Engineer: Which surface of the target does the binder cover?

Analyst: A largely helical face of a CHC2 zinc finger from Clostridiaceae, along with neighbouring loops. The binder is an antibody Fv. All structures and binding changes here are computed predictions, not measurements.

Engineer: The target sequence is: MNIFQIVKENVTARQAAEQYGLKVSKNGMVCCHFHDDRHPSMKVDKGFCCFACGAKGEVITFVADFLHLAPLEAAKKLAEDFRIPIITDSSKKRNISKKKEKPKRTLY

The starting heavy and light chains are: VH: EVQLLESGGGLVQPGGSLRLTCATSGFTFSKSSMSWVRQAPGKGLEWVSSYNVQRGVTYYADSVKGRFTISRDNSKSTLSLHMNSLRAEDSALYFCAKNLYVGGIMHGFDSWGQGTLVTVSS VL: DIQMTQSPSTLSASVGDRVTITCRASQSIETYLAWYQQKPGKAPKLLIYTASTLQSGVPSRFSGSGSGTEFTLTISSLQPDDFATYYCQHTVSNPLTFGQGTKVEIK

Structure prediction before any mutation:
């Protein structure tokens, strides 16, 4: 089972939104980060859907866009932050250390 | 219309240095991530470096890391590649390319220049 | 790093033929795959991104499919303008890597 599938099965977009400090309303609404959004217009549950701009997808796409990460890096970050066990080979360990840069943009 | 035009290629000795420049027009340069991609004669495409404007960071292929530096000048709308310690295997046609984003995720290169030729030979 | 392998390396075809080019990734890239066309002496041109989305201005005879590790580019009826080299590329992580190319030649 690949890392994308494992992460999507174990983490919801709502959980990711809460983990990374987005203000999630009682009914699961957040401000959309795919357009300039002053009002909560994006529903987060297992995935996400913005009623204003039509952006939708699953948790990895949500995090990749929100943190401006490549899709594989978003999957790795979710696995790390939610402590999901992922079997990786030794070549990946050498590459991981180069990717500890902080995100420069936030939609909060 | 998006236009990309590379310059600064030429013949250089091993260990030498070269600065490539990509002149751009037809889009908002300061908000656009861009890349360098190279193609050795008769060979395939190889990604070299990217400047990600959203994160404010640069990325390099392992083969050029520590030797090449990507930079940009928003006032002139130009992307540059400073190449040091050049080797024979760096000989290639160097393309400037504009990153395509769908949302915040890169999906390919939607505009390319015609390339500038770098030949590293003694 | 993710390796992209194209097949065939060279393909001979006639105008009007249906042409299929295959791209395989060494690990899952989901649908984060682009296809490019390159003619001799010219820059590559984006045809398809996200495995199956046609870039604006690209003829509808081009289509893409696949997900995970196996992808195809199809030209439904080959035209004279389509004789070129085709490259796939993944976008899931750095380094961004391309397939080795498939040259489509006139039969």

Numbering runs sequentially along each chain. What does light V92W do?

Analyst: Light V92 makes a backbone-to-backbone hydrogen bond with target L72. With tryptophan, the mutant is far less likely to bind, by the model, and no reliable pose emerges. The large ring probably cannot fit where the backbones meet.

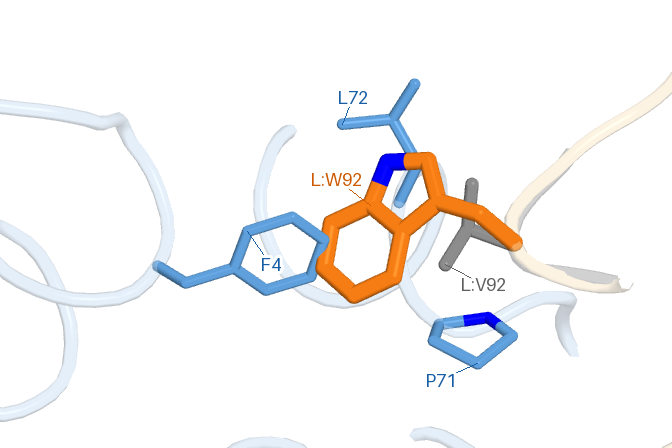
Light V92W near target F4, P71 and L72, with the old side chain gray, the new one orange and the target blue. Dashes in these pictures mark polar contacts in a single prediction; a bond that most other predictions lack is treated as absent in the text.

Engineer: And heavy G103M?

Analyst: This CDR-H3 glycine only grazes target F34 and D65. The model makes the mutant more likely to bind, so it becomes the template. The pose shifts and heavy G104 loses its backbone hydrogen bond to target D65, but methionine rests against target F34, F48, A55 and K56. Covering that mostly hydrophobic patch probably outweighs the loss.

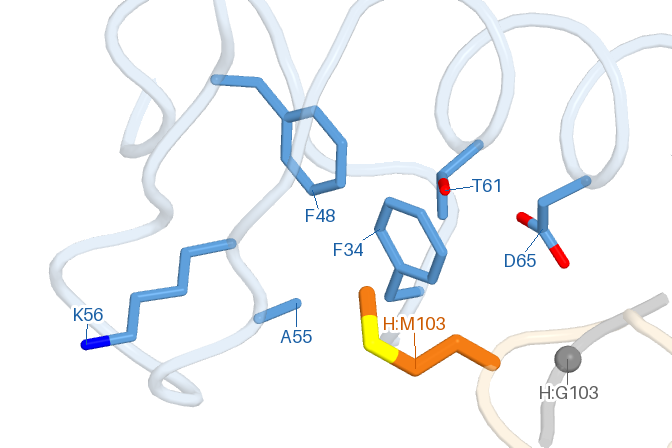
Heavy G103M with target F34, F48, A55, K56, T61 and D65.

Engineer: What about heavy Y59L + light S28E?

Analyst: In the template, heavy Y59 lies against target Y108, while light S28 touches and hydrogen-bonds to target N2. The pair is more likely to bind, by the model, and both changes carry forward. Leucine has no lasting target contact. Glutamate keeps the N2 bond and reaches target F4, and heavy R55 gains a salt bridge to target E73. The longer reach may help, though neither change is tested alone.

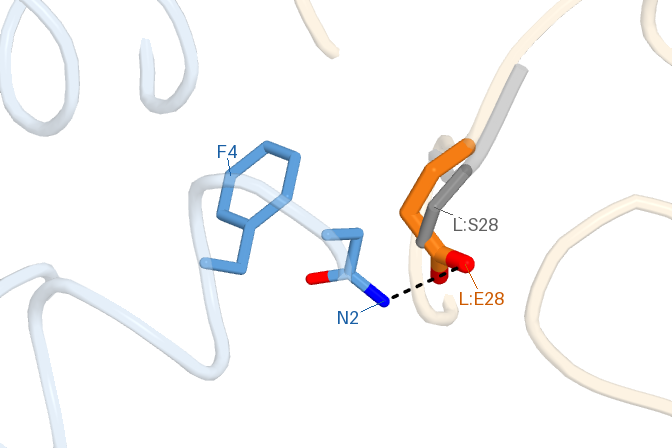
Light S28E beside target N2 and F4.

Engineer: How does heavy R55A + light Y32I fare?

Analyst: Besides its salt bridge, heavy R55 leans on target H68 and hydrogen-bonds to its backbone. Light Y32 covers target P71. Binding becomes much less likely in the model, which finds no dependable pose. Alanine cannot make arginine's side-chain bonds, and isoleucine lacks a flat ring to set against proline; either could be responsible.

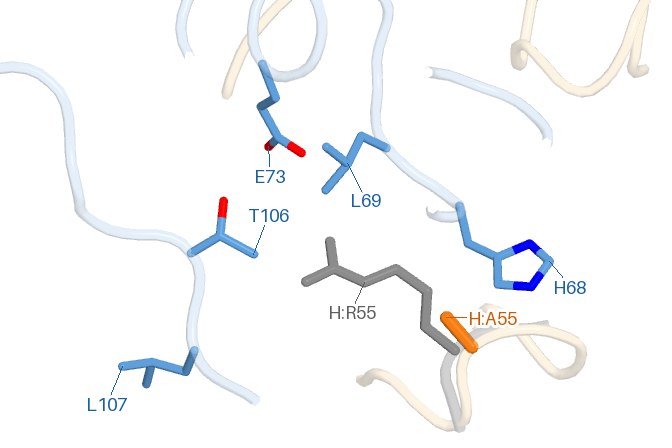
Heavy R55A with target H68, L69, E73, T106 and L107.

Engineer: And light E28S + V92F?

Analyst: Light E28 contacts target N2 and F4; light V92 now touches F4 as well as bonding to L72. This mutant is far less likely to bind, by the model, and its placement is uncertain. Serine served at 28 in earlier templates, so I suspect the bulky phenylalanine.

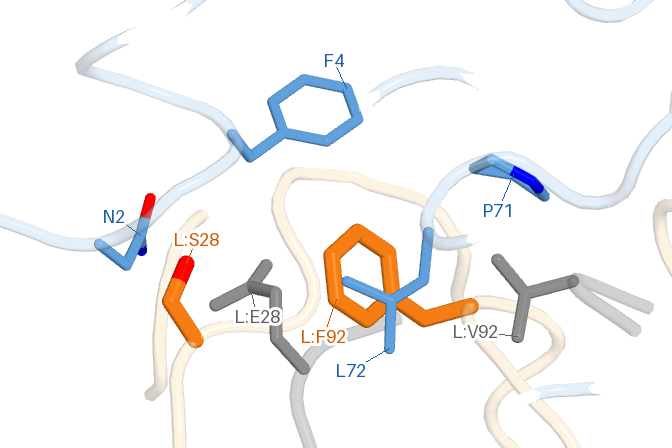
Light E28S + V92F with target N2, F4, P71 and L72.

Engineer: What happens with heavy M103V + light T91S?

Analyst: Heavy M103 sits on target F34, F48 and A55, and light T91 brushes target P71. The model finds binding about as likely as before, so the template stays. Valine keeps the patch and adds target T61. In a shifted pose, heavy W47 and N52 meet target Y108, while heavy Q54, R55 and I105 lose contacts with target H68, E73 and T61, respectively. Gains and losses may cancel.

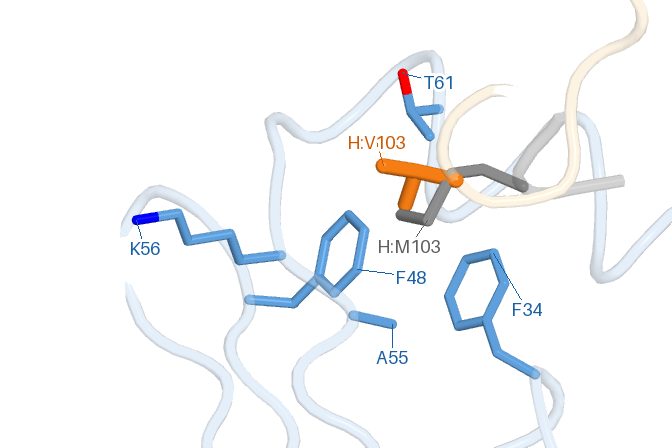
Heavy M103V among target F34, F48, A55, K56 and T61.

Engineer: And light N94K + P95Y?

Analyst: In CDR-L3, N94 hardly reaches target E73, and P95 has no consistent partner. By the model, this mutant is more likely to bind, and it becomes the template. Light K94 lies against E73 and hydrogen-bonds to it through its own backbone, while heavy R55 loses that salt bridge. Light Y95 makes no regular target contact. Replacing proline might let the loop settle closer, but the two effects cannot be separated.

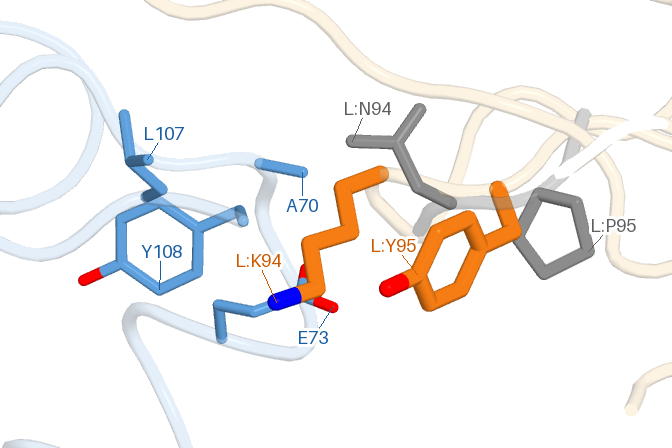
Light N94K + P95Y near target A70, E73, L107 and Y108.

Engineer: What does light T91I do?

Analyst: The threonine only skims target P71. Isoleucine leaves the design less likely to bind, by the model. It too just skims P71, and heavy G104 regains its bond to target D65, so the contacts do not explain the decline.

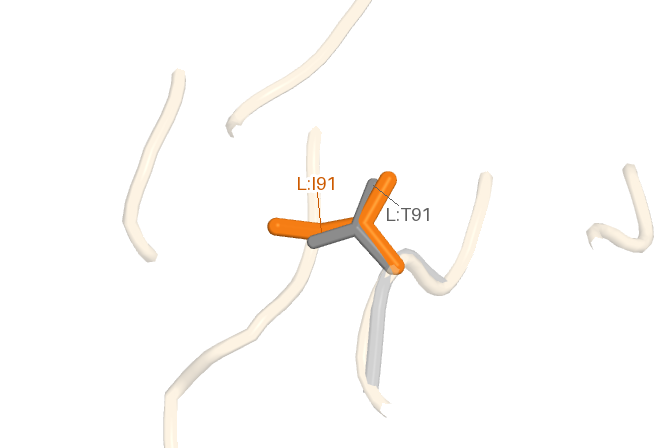
Light T91I, with no target residue close enough to draw.

Engineer: And light Y32E?

Analyst: That replaces the CDR-L1 ring lying on target P71. The model rates the mutant far less likely to bind and cannot place it with confidence. Proline's nonpolar ring probably suits an aromatic face much better than a carboxylate, which is costly to bury.

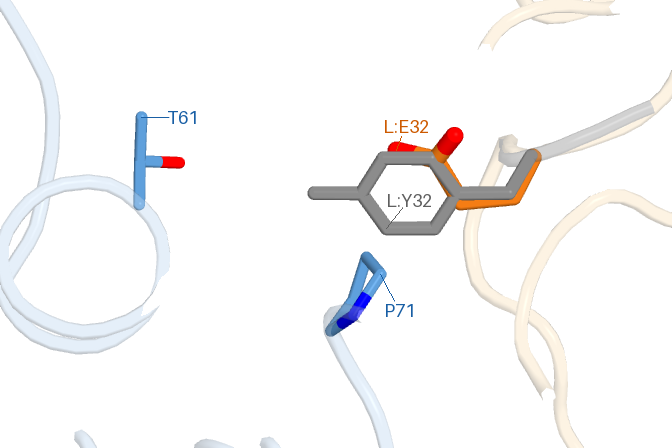
Light Y32E near target T61 and P71.

Engineer: How about light K94I + Y95M?

Analyst: Light K94 engages target E73, and light Y95 has no stable target contact. The predicted likelihood of binding is essentially unchanged. Isoleucine keeps both the packing and the backbone bond, and methionine also finds no steady partner. Neither lysine's charge nor tyrosine's ring appears essential.

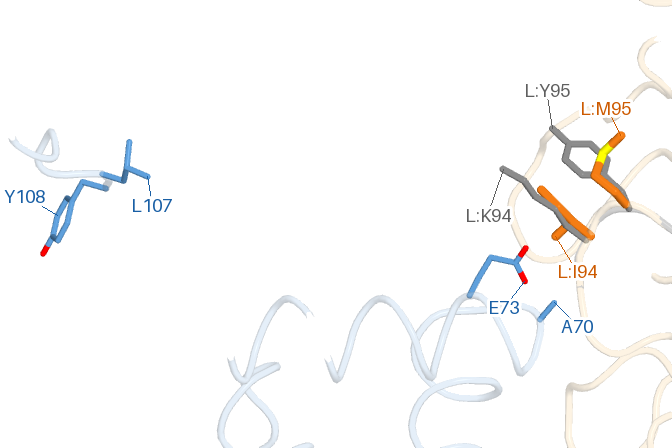
Light K94I + Y95M near target A70, E73, L107 and Y108.

Engineer: And light T91D + V92F?

Analyst: Light T91 is at the fringe of target P71, while light V92 meets target F4 and L72. The result is much less likely to bind, by the model, with no trustworthy pose. A ring at 92 is again suspect, although aspartate's charge could contribute.

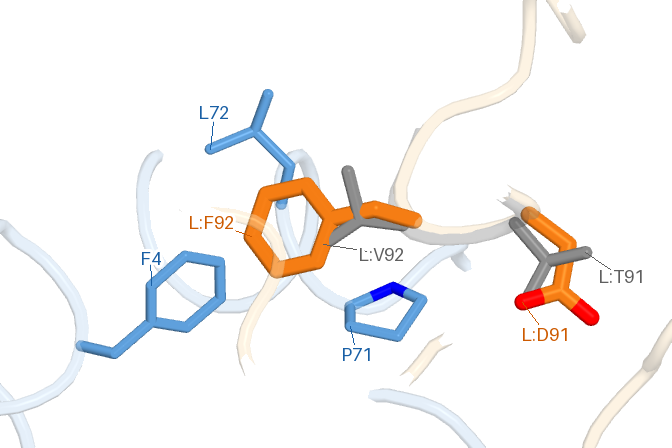
Light T91D + V92F with target F4, P71 and L72.

Engineer: What about heavy G104P + light S93A?

Analyst: Heavy G104 lightly touches target A64 and D65, and light S93 rests on target L72. Together the changes make binding less likely in the model. Proline presses on D65 and alanine keeps L72, but heavy M103 loses target F48. A stiffer CDR-H3 may pull methionine off its patch, though alanine's share is unknown.

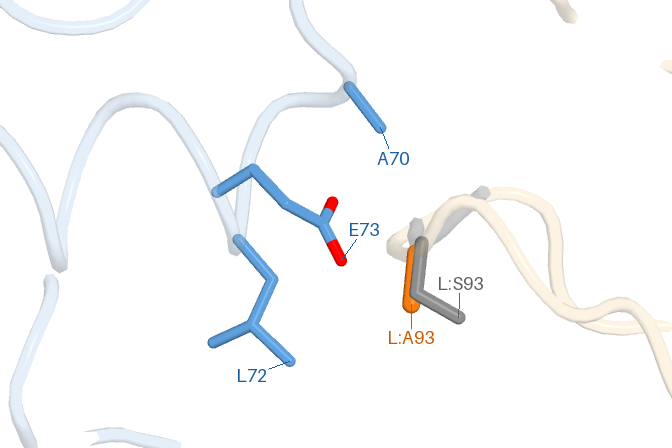
Light S93A beside target A70, L72 and E73.

Engineer: And light E30Y + K94H?

Analyst: Light E30 lies on target F4 and forms a salt bridge with target K8; light K94 contacts target E73. The mutant is far less likely to bind, by the model. Tyrosine keeps F4 but offers K8 only a hydrogen bond, and histidine still bonds to E73. The pose shifts and gains contacts, including heavy R55's salt bridge to E73. Losing the K8 charge pair is a plausible cause, but it is not isolated.

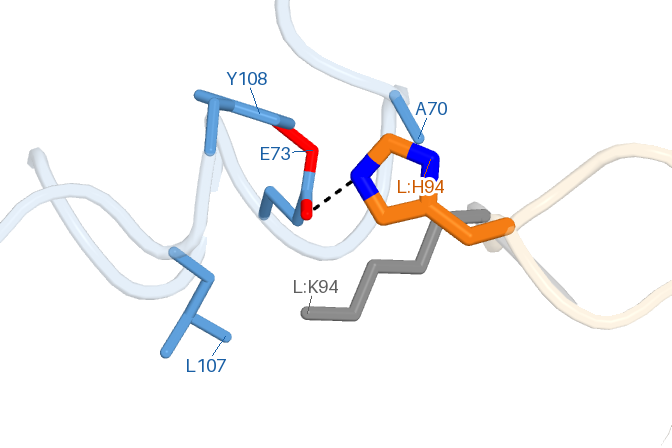
Light K94H near target A70, E73, L107 and Y108.

Engineer: What does light E30Y + V92W give?

Analyst: Both original residues touch target F4, with E30 also pairing with target K8 and V92 bonding to target L72. The model makes binding far less likely and settles on no clear pose. Tryptophan alone was enough for that in the starting design, so this says little about tyrosine.

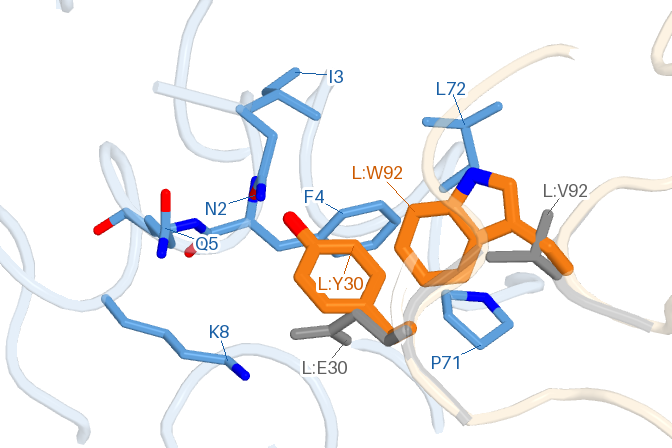
Light E30Y + V92W with target N2, I3, F4, Q5, K8, P71 and L72.

Engineer: And light K94D?

Analyst: The lysine packs against target E73 and bonds to it through the backbone. With aspartate, the design is about equally likely to bind, by the model. The pose shifts and two negative charges sit close, yet both contacts persist. That suggests the backbone matters more here than charge.

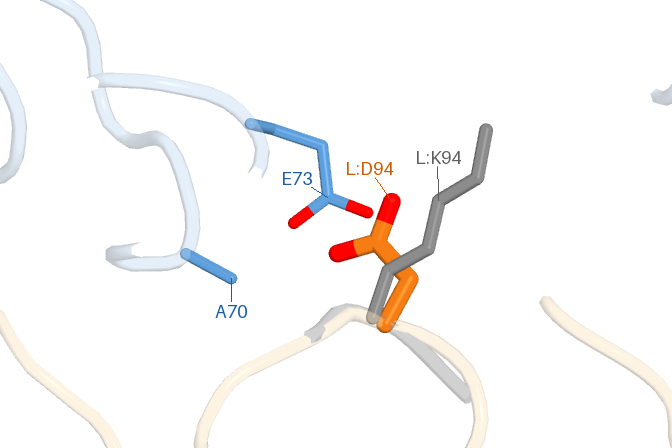
Light K94D beside target A70 and E73.

Engineer: Which design is best overall?

Analyst: The template carrying heavy Y59L + G103M and light S28E + N94K + P95Y. By the model, it is far more likely to bind than the start, and its interface is confidently predicted.

Its sequence is: VH: EVQLLESGGGLVQPGGSLRLTCATSGFTFSKSSMSWVRQAPGKGLEWVSSYNVQRGVTLYADSVKGRFTISRDNSKSTLSLHMNSLRAEDSALYFCAKNLYVMGIMHGFDSWGQGTLVTVSS VL: DIQMTQSPSTLSASVGDRVTITCRASQEIETYLAWYQQKPGKAPKLLIYTASTLQSGVPSRFSGSGSGTEFTLTISSLQPDDFATYYCQHTVSKYLTFGQGTKVEIK

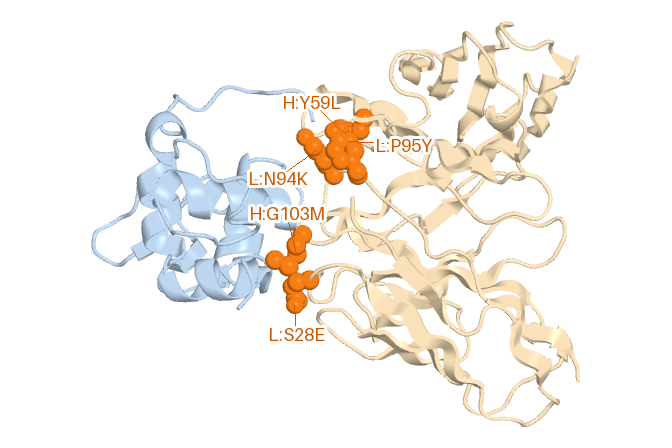
The final complex, with the target pale blue, the binder pale orange and side chains that differ from the start as orange spheres.

Engineer: So what does this target want from a binder?

Analyst: The predictions favor a hydrophobic side chain at heavy 103, methionine or possibly valine, over target F34, F48 and A55. They favor tyrosine at light 32 against target P71, and compact valine at light 92, its backbone bonded to target L72. Glutamates at light 28 and 30 appear to suit target N2, F4 and K8. Light 94 accepts varied side chains while its backbone bonds to target E73. Heavy Q54 and R55 cover target H68, and heavy I105 covers target T61, A64 and P71, though their individual worth is untested.

The predictions argue against large rings at light 92, glutamate at light 32 and isoleucine at light 91. Tyrosine at light 30, proline at heavy 104 and alanine at heavy 55 also look risky, but that evidence comes only from paired changes.